# Shaping a nanobody against a DUF2442 protein

Our target is a bacterial DUF2442 domain-containing protein: MPRVVKVEPRADYCLYAKFSDGVEGEVDLSQRLFGPVFEPLREVSLFNQASIDEYGVICWPNGADLAPDALHAQLLAAVSVQR

Our starting nanobody, numbered sequentially along its chain, is: DVQLVESGGGLVQAGGSLRLSCAASGFTFSSYGMYWGRQAPGKGREWVSGITRSGSKSAYASSVKGRFTISRDNAKNTLYLQMNNLKPEDTALYYCARVGSLLSPNGGQDYWGQGTQVTVSS

Predicted structure:
């Protein structure tokens, strides 16, 4: 299974992500930030602390993370945009 | 299926310490971030502290930073909260939770335990 190798926080609660198999792109998280661990990510200073853990998963210090299979599938479906 | 069972609560005087444990079963513990939350009587739920799936990073609410320490032992499927210098305002039902991953088809829903009561007398 491909692992995330690069993550960059972007404006408007978007992230750039690149996987080990070369799949890459931006994901817009603005409509997803609800609940006890994800709503705090609306603070830009916390959102910008996104990182990659030892398992190749995008995570934040408060325990939030992104499902890597779902992210990969979403970015792969967007590949028609010339990447 | 998913079970989270908290223990270690009790009555303690202000300034005292307690260590909470959360035993997890029914899922691959090391694949999930975890957090502790609490709910005081008549108040909403408050996030207290969270930890990444490996335990490499953790975060704390400002009200507990410097006094509480979250940790996990993935070999024992157990989450911990060491609570030091307890204050009456820390009185609450403490529960552990498995963080639902964002973008998951099941919508990032957390799973919570039943909680363990912590009562801090002044």
């Amino acid at each position: 299974m491909p692992r995330v190798v690069k993550v960059e926080p972007r404006a408007d609660y978007c992230l750039y992500a690149k996987f080990s198999d070369g799949v890459e792109g931006e994901v817009d998280l603005s409509q997803r930030l609800f609940g006890p661990v994800f709503e705090p990510l609306r603070e830009v200073s916390l959102f910008n602390q996104a990182s990659i853990d030892e398992y190749g998963v995008i995570c934040w210090p408060n325990g939030a993370d992104l499902a890597p299979d779902a992210l990969h599938a979403q970015l792969l479906a967007a590949v028609s945009v010339q990447r | 299926d998913v079970q989270l069972v908290e223990s270690g609560g009790g009555l303690v005087q202000a300034g005292g310490s307690l260590r909470l444990s959360c035993a997890a079963s029914g899922f691959t513990f090391s694949s999930y971030g975890m957090y502790w939350g609490r709910q005081a009587p008549g108040k909403g739920r408050e996030w207290v502290s969270g930890i990444t799936r490996s335990g490499s990073k953790s975060a704390y609410a400002s009200s507990v930073k410097g006094r509480f320490t979250i940790s996990r032992d993935n070999a024992k499927n157990t989450l911990y909260l060491q609570m030091n210098n307890l204050k009456p305002e820390d009185t609450a039902l403490y529960y552990c939770a498995r963080v639902g991953s964002l973008l998951s088809p099941n919508g990032g829903q957390d799973y919570w335990g039943q909680g363990t009561q912590v009562t801090v007398s002044s």

Nothing here is measured; every structure and every effect on binding is a model's prediction.

## CDR3 and the edge of CDR2

We begin with L102M, in the binder's CDR3. The leucine rests against target L29, R32, F38 and L66, and its backbone hydrogen-bonds to that of target D65 and A67. It would seem that L102M leaves predicted affinity about where it was. Methionine keeps the same neighbours and adds target L33, but the backbone bonds drop out, so gain and loss may cancel. The starting design remains our reference, the best design so far.

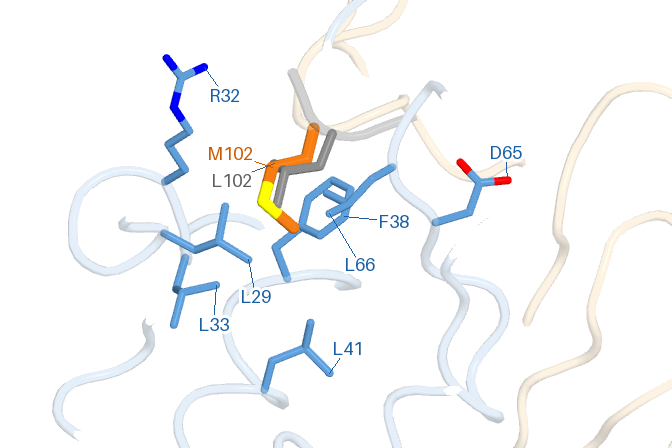
L102M among target L29, R32, L33, F38 and L66, with the old side chain gray, the new one orange and target residues blue. The close-ups each come from a single predicted structure, whose polar contacts are dashed; some don't hold up in repeat predictions, and the text doesn't count them.

Now take R53Y, in CDR2. This arginine lies against target D53, Y55 and V57 and forms salt bridges with target D53 and D65. Checked in silico, the variant looks like a downgrade. The model cannot place it reliably on the target, plausibly because a neutral ring cannot replace those charge pairs. We keep the arginine.

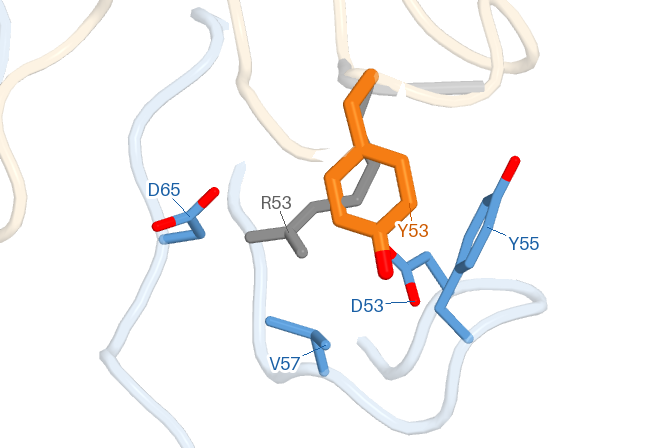
R53Y laid onto the earlier design's pose, beside target D53, Y55, V57 and D65.

Back in CDR3, L103D puts a short, acidic side chain where leucine touches target R32 and L71. If it is introduced, binding is predicted to improve greatly, and this variant becomes the reference.

The aspartate sits against target A70, and the whole pose shifts. Binder T52 now meets target G63 and D65, and binder R53 gains a backbone hydrogen bond to D65. In exchange, R53 lets go of target D53 and Y55, and binder W47 leaves target N62. The benefit may come from this reseating more than from the aspartate's own contact.

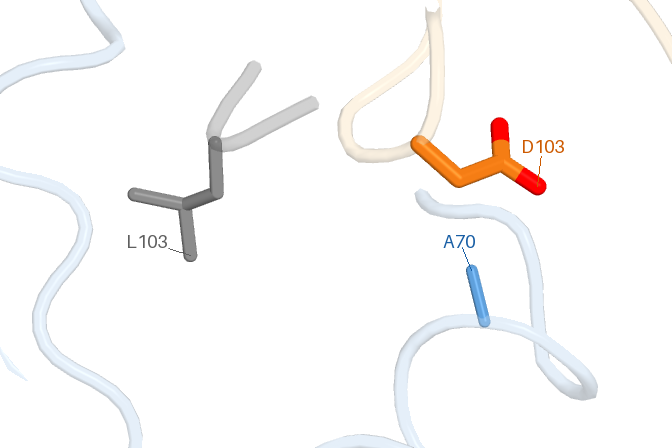
L103D near target A70, with the old binder laid onto the new pose.

Further along CDR3, G108Y replaces a glycine that only grazes target F34. In this variant, modelled binding is sharply diminished. Yet the tyrosine meets target F34 and F38 and hydrogen-bonds to the F34 backbone, while binder L102 picks up F38. These contacts don't explain the loss; perhaps the loop needs the flexibility of glycine, which we keep.

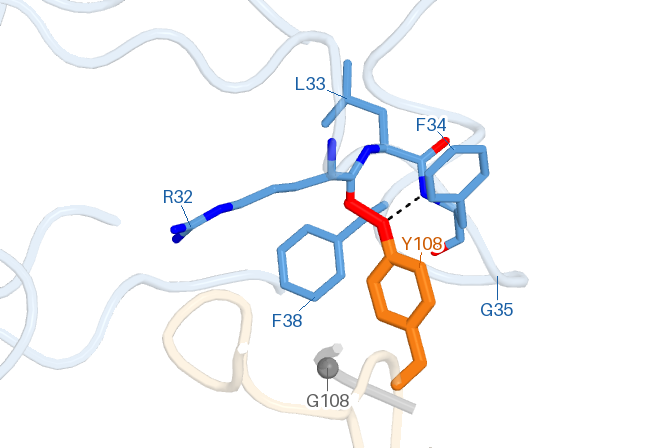
G108Y beside target R32, L33, F34, G35 and F38.

## Along CDR2

K57E reverses the charge of a binder lysine that, in the shifted pose, lies along target C59 and W60. It would seem that this leaves predicted affinity far lower. No dependable pose emerges. This face of the target carries D53 and D65, so an added negative charge may be repelled.

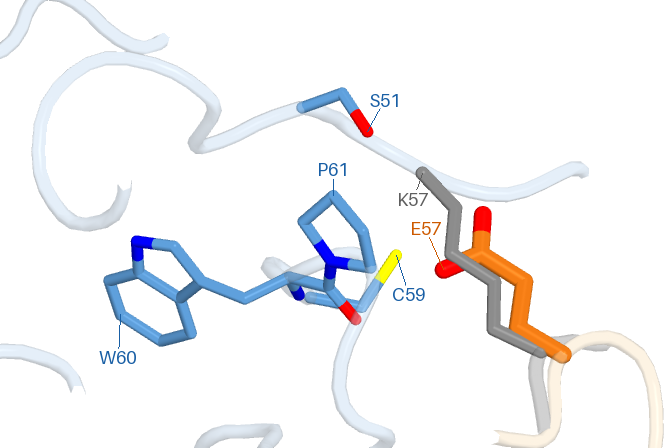
K57E laid onto the earlier design's pose, by target S51, C59, W60 and P61.

Next is I51T, a smaller, polar replacement for a binder isoleucine that hardly reaches target G63. In silico, it looks like a major downgrade, and the model finds no convincing placement. With so little direct contact to lose, a reasonable inference is that this hydrophobic side chain supports CDR2 from within.

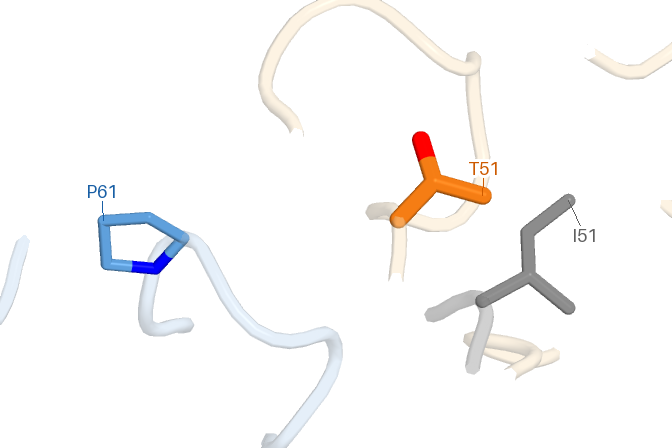
I51T, shown with target P61.

K57L swaps the lysine on target C59 and W60 for an uncharged, hydrophobic residue. If we introduce it, binding is expected to weaken. Leucine keeps both contacts, and binder R53 even gains target L66. Read alongside K57E, this suggests that charge matters: positive is favoured, neutral costs something and negative costs more. Lysine stays.

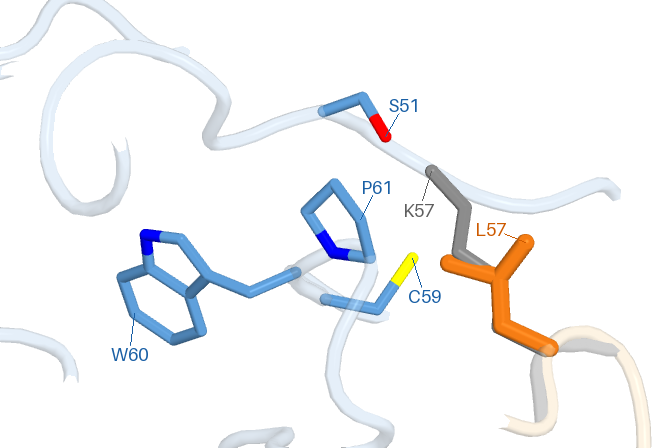
K57L alongside target S51, C59, W60 and P61.

Next door, S58Y enlarges a binder serine that just brushes target P61. Here predicted binding is enhanced, and the reference now carries S58Y/L103D. The tyrosine also does no more than brush P61, so the contacts leave this gain unexplained.

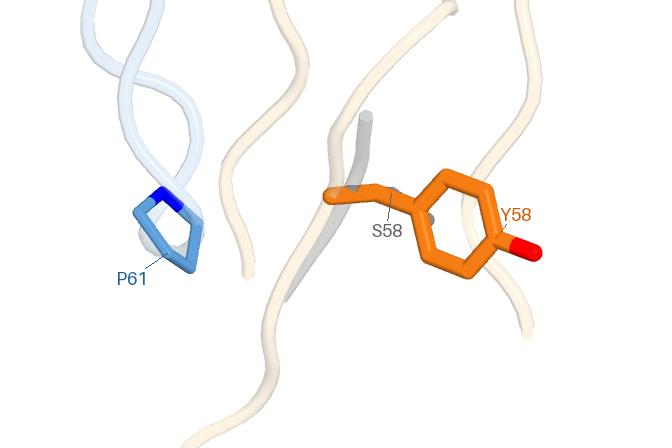
S58Y next to target P61.

## Around target D65, A70 and P36

D103F exchanges the binder aspartate resting on target A70 for a large aromatic residue. It would seem to leave computed affinity much lower, even though the ring reaches target V27, L29, L66, A70, L71 and Q74. Both leucine and phenylalanine fare far worse than aspartate, so this position probably prefers something small or charged. Notice that a broader contact patch need not mean a better design.

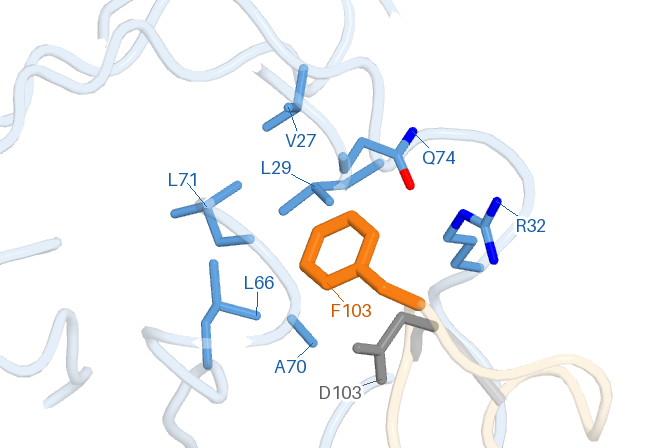
D103F among target V27, L29, L66, A70, L71 and Q74.

Now consider R53Q. In the reference, the binder's arginine touches target D65 and A67, holding D65 by a salt bridge and a backbone hydrogen bond. Checked computationally, this looks like a steep downgrade. Glutamine keeps the backbone bond, adds another hydrogen bond to D65 and touches target V57, but the salt bridge is gone. As with R53Y, the missing positive charge is the likely cause.

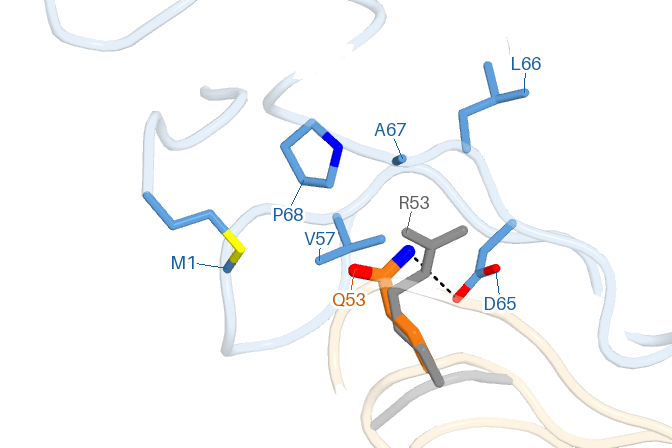
R53Q with target V57, D65, L66 and A67.

D110F replaces a CDR3 aspartate that has only a glancing contact with target P36. If it goes into the binder, binding is predicted to weaken severely. The variant's pose is uncertain, so contacts cannot tell us why; the aspartate may help shape the base of the loop. The reference is unchanged.

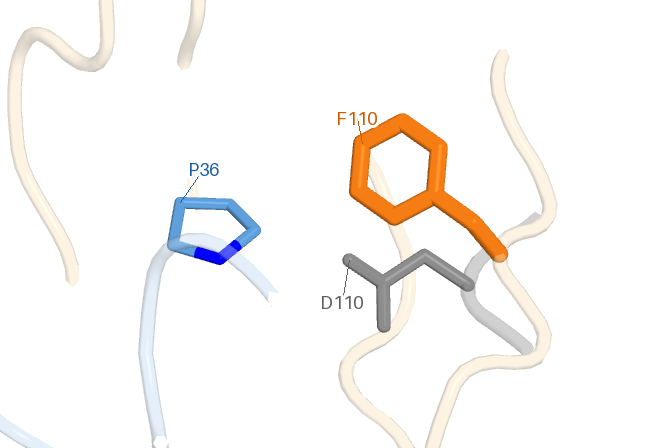
D110F laid onto the earlier design's pose, near target P36.

## The CDR2 turn and CDR1

S54Y alters a binder serine that hydrogen-bonds to target D53 and touches target Y55. In this variant, modelled binding is enhanced. Tyrosine gives up the hydrogen bond but covers both Y55 and V57 of the target, and burying that largely nonpolar surface probably repays the loss. The reference becomes S54Y/S58Y/L103D.

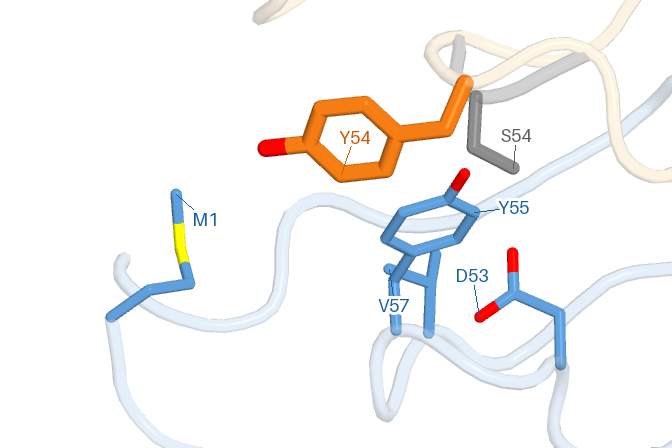
S54Y beside target D53, Y55 and V57.

S56Y makes the same substitution at a nearby binder serine, which touches target D53 and hydrogen-bonds to it. This would seem to leave predicted affinity far lower. The ring lies against target D53 and C59, but the hydrogen bond disappears and binder L102 loses target L66. A small polar residue probably fits here, where bulk disturbs the seating. We keep the serine.

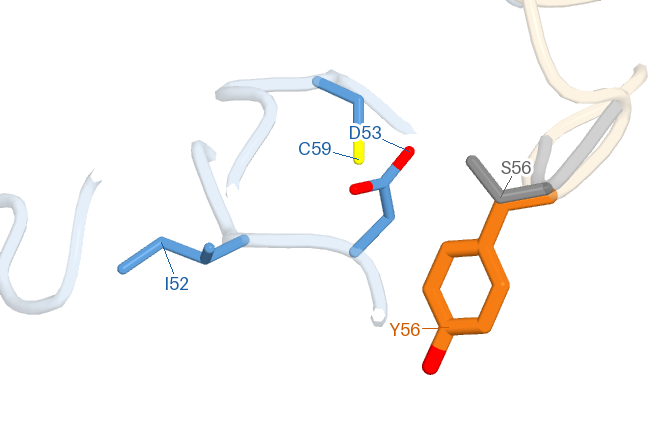
S56Y near target I52, D53 and C59.

I51V trims the binder isoleucine that skims target G63. In silico, it looks like a wash, and the reference keeps isoleucine. Valine skims G63 in the same way. Valine and threonine are similar in size, so their different outcomes suggest that hydrophobic character is what counts here.

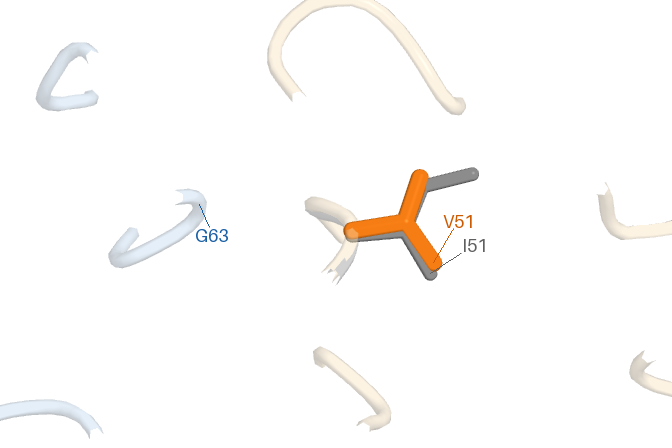
I51V, shown with target G63.

In CDR1, Y35L replaces a tyrosine that spans target P36 and V37. If we introduce it, binding is expected to weaken greatly. Leucine holds P36 but loses V37, presumably because it lacks the ring's reach and flat face. Tyrosine stays.

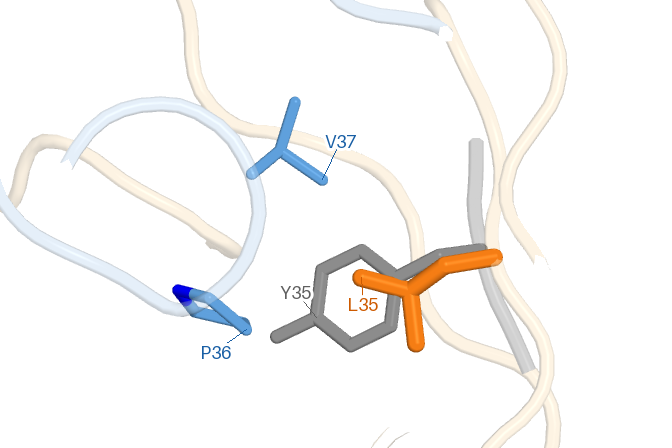
Y35L beside target P36 and V37.

Y54V puts a short, branched side chain where the binder's tyrosine covers target Y55 and V57. In this variant, predicted binding is strongly diminished, so the tyrosine is retained. Valine touches Y55 but, like the original serine, misses V57. Hydrophobicity alone seems insufficient without the reach to span both.

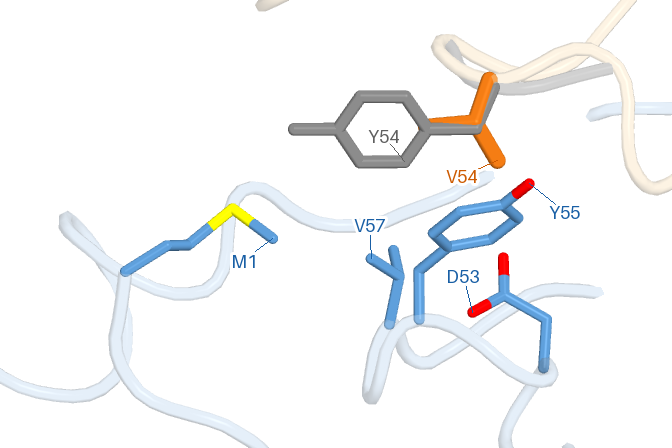
Y54V with target D53, Y55 and V57.

## The interface as a whole

The best design is S54Y/S58Y/L103D, with a confidently modelled interface and far better predicted binding than the start: DVQLVESGGGLVQAGGSLRLSCAASGFTFSSYGMYWGRQAPGKGREWVSGITRYGSKYAYASSVKGRFTISRDNAKNTLYLQMNNLKPEDTALYYCARVGSLDSPNGGQDYWGQGTQVTVSS

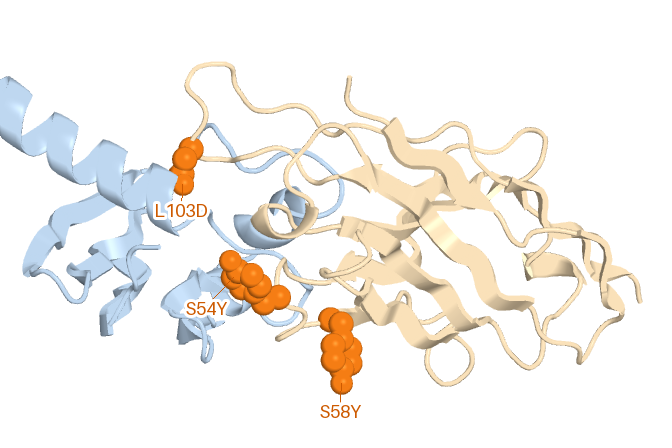
The whole final complex, with the target pale blue, the binder pale orange and the S54Y/S58Y/L103D side chains as orange spheres.

So what does this target want? In the binder's CDR2, the predictions favour positive charge at R53, paired with target D65, and at K57, along target C59 and W60. They favour an aromatic residue at 54, across target Y55 and V57, and a small hydrogen-bonding residue at 56, facing target D53. Binder T52 rests on target G63 and D65. Position 51 does best hydrophobic, and tyrosine helps at 58 for reasons the contacts don't reveal.

Elsewhere, binder Y35 lays its ring over target P36 and V37, and binder V99 meets target V37 and F38. Leucine or methionine serves at 102, against target R32, F38 and L66. Aspartate is preferred at 103, beside target A70.

The predictions argue against removing either positive charge, shrinking the rings at binder positions 35 and 54, making 51 polar, or placing aromatic bulk at 56, 103, 108 or 110, even where it adds contacts.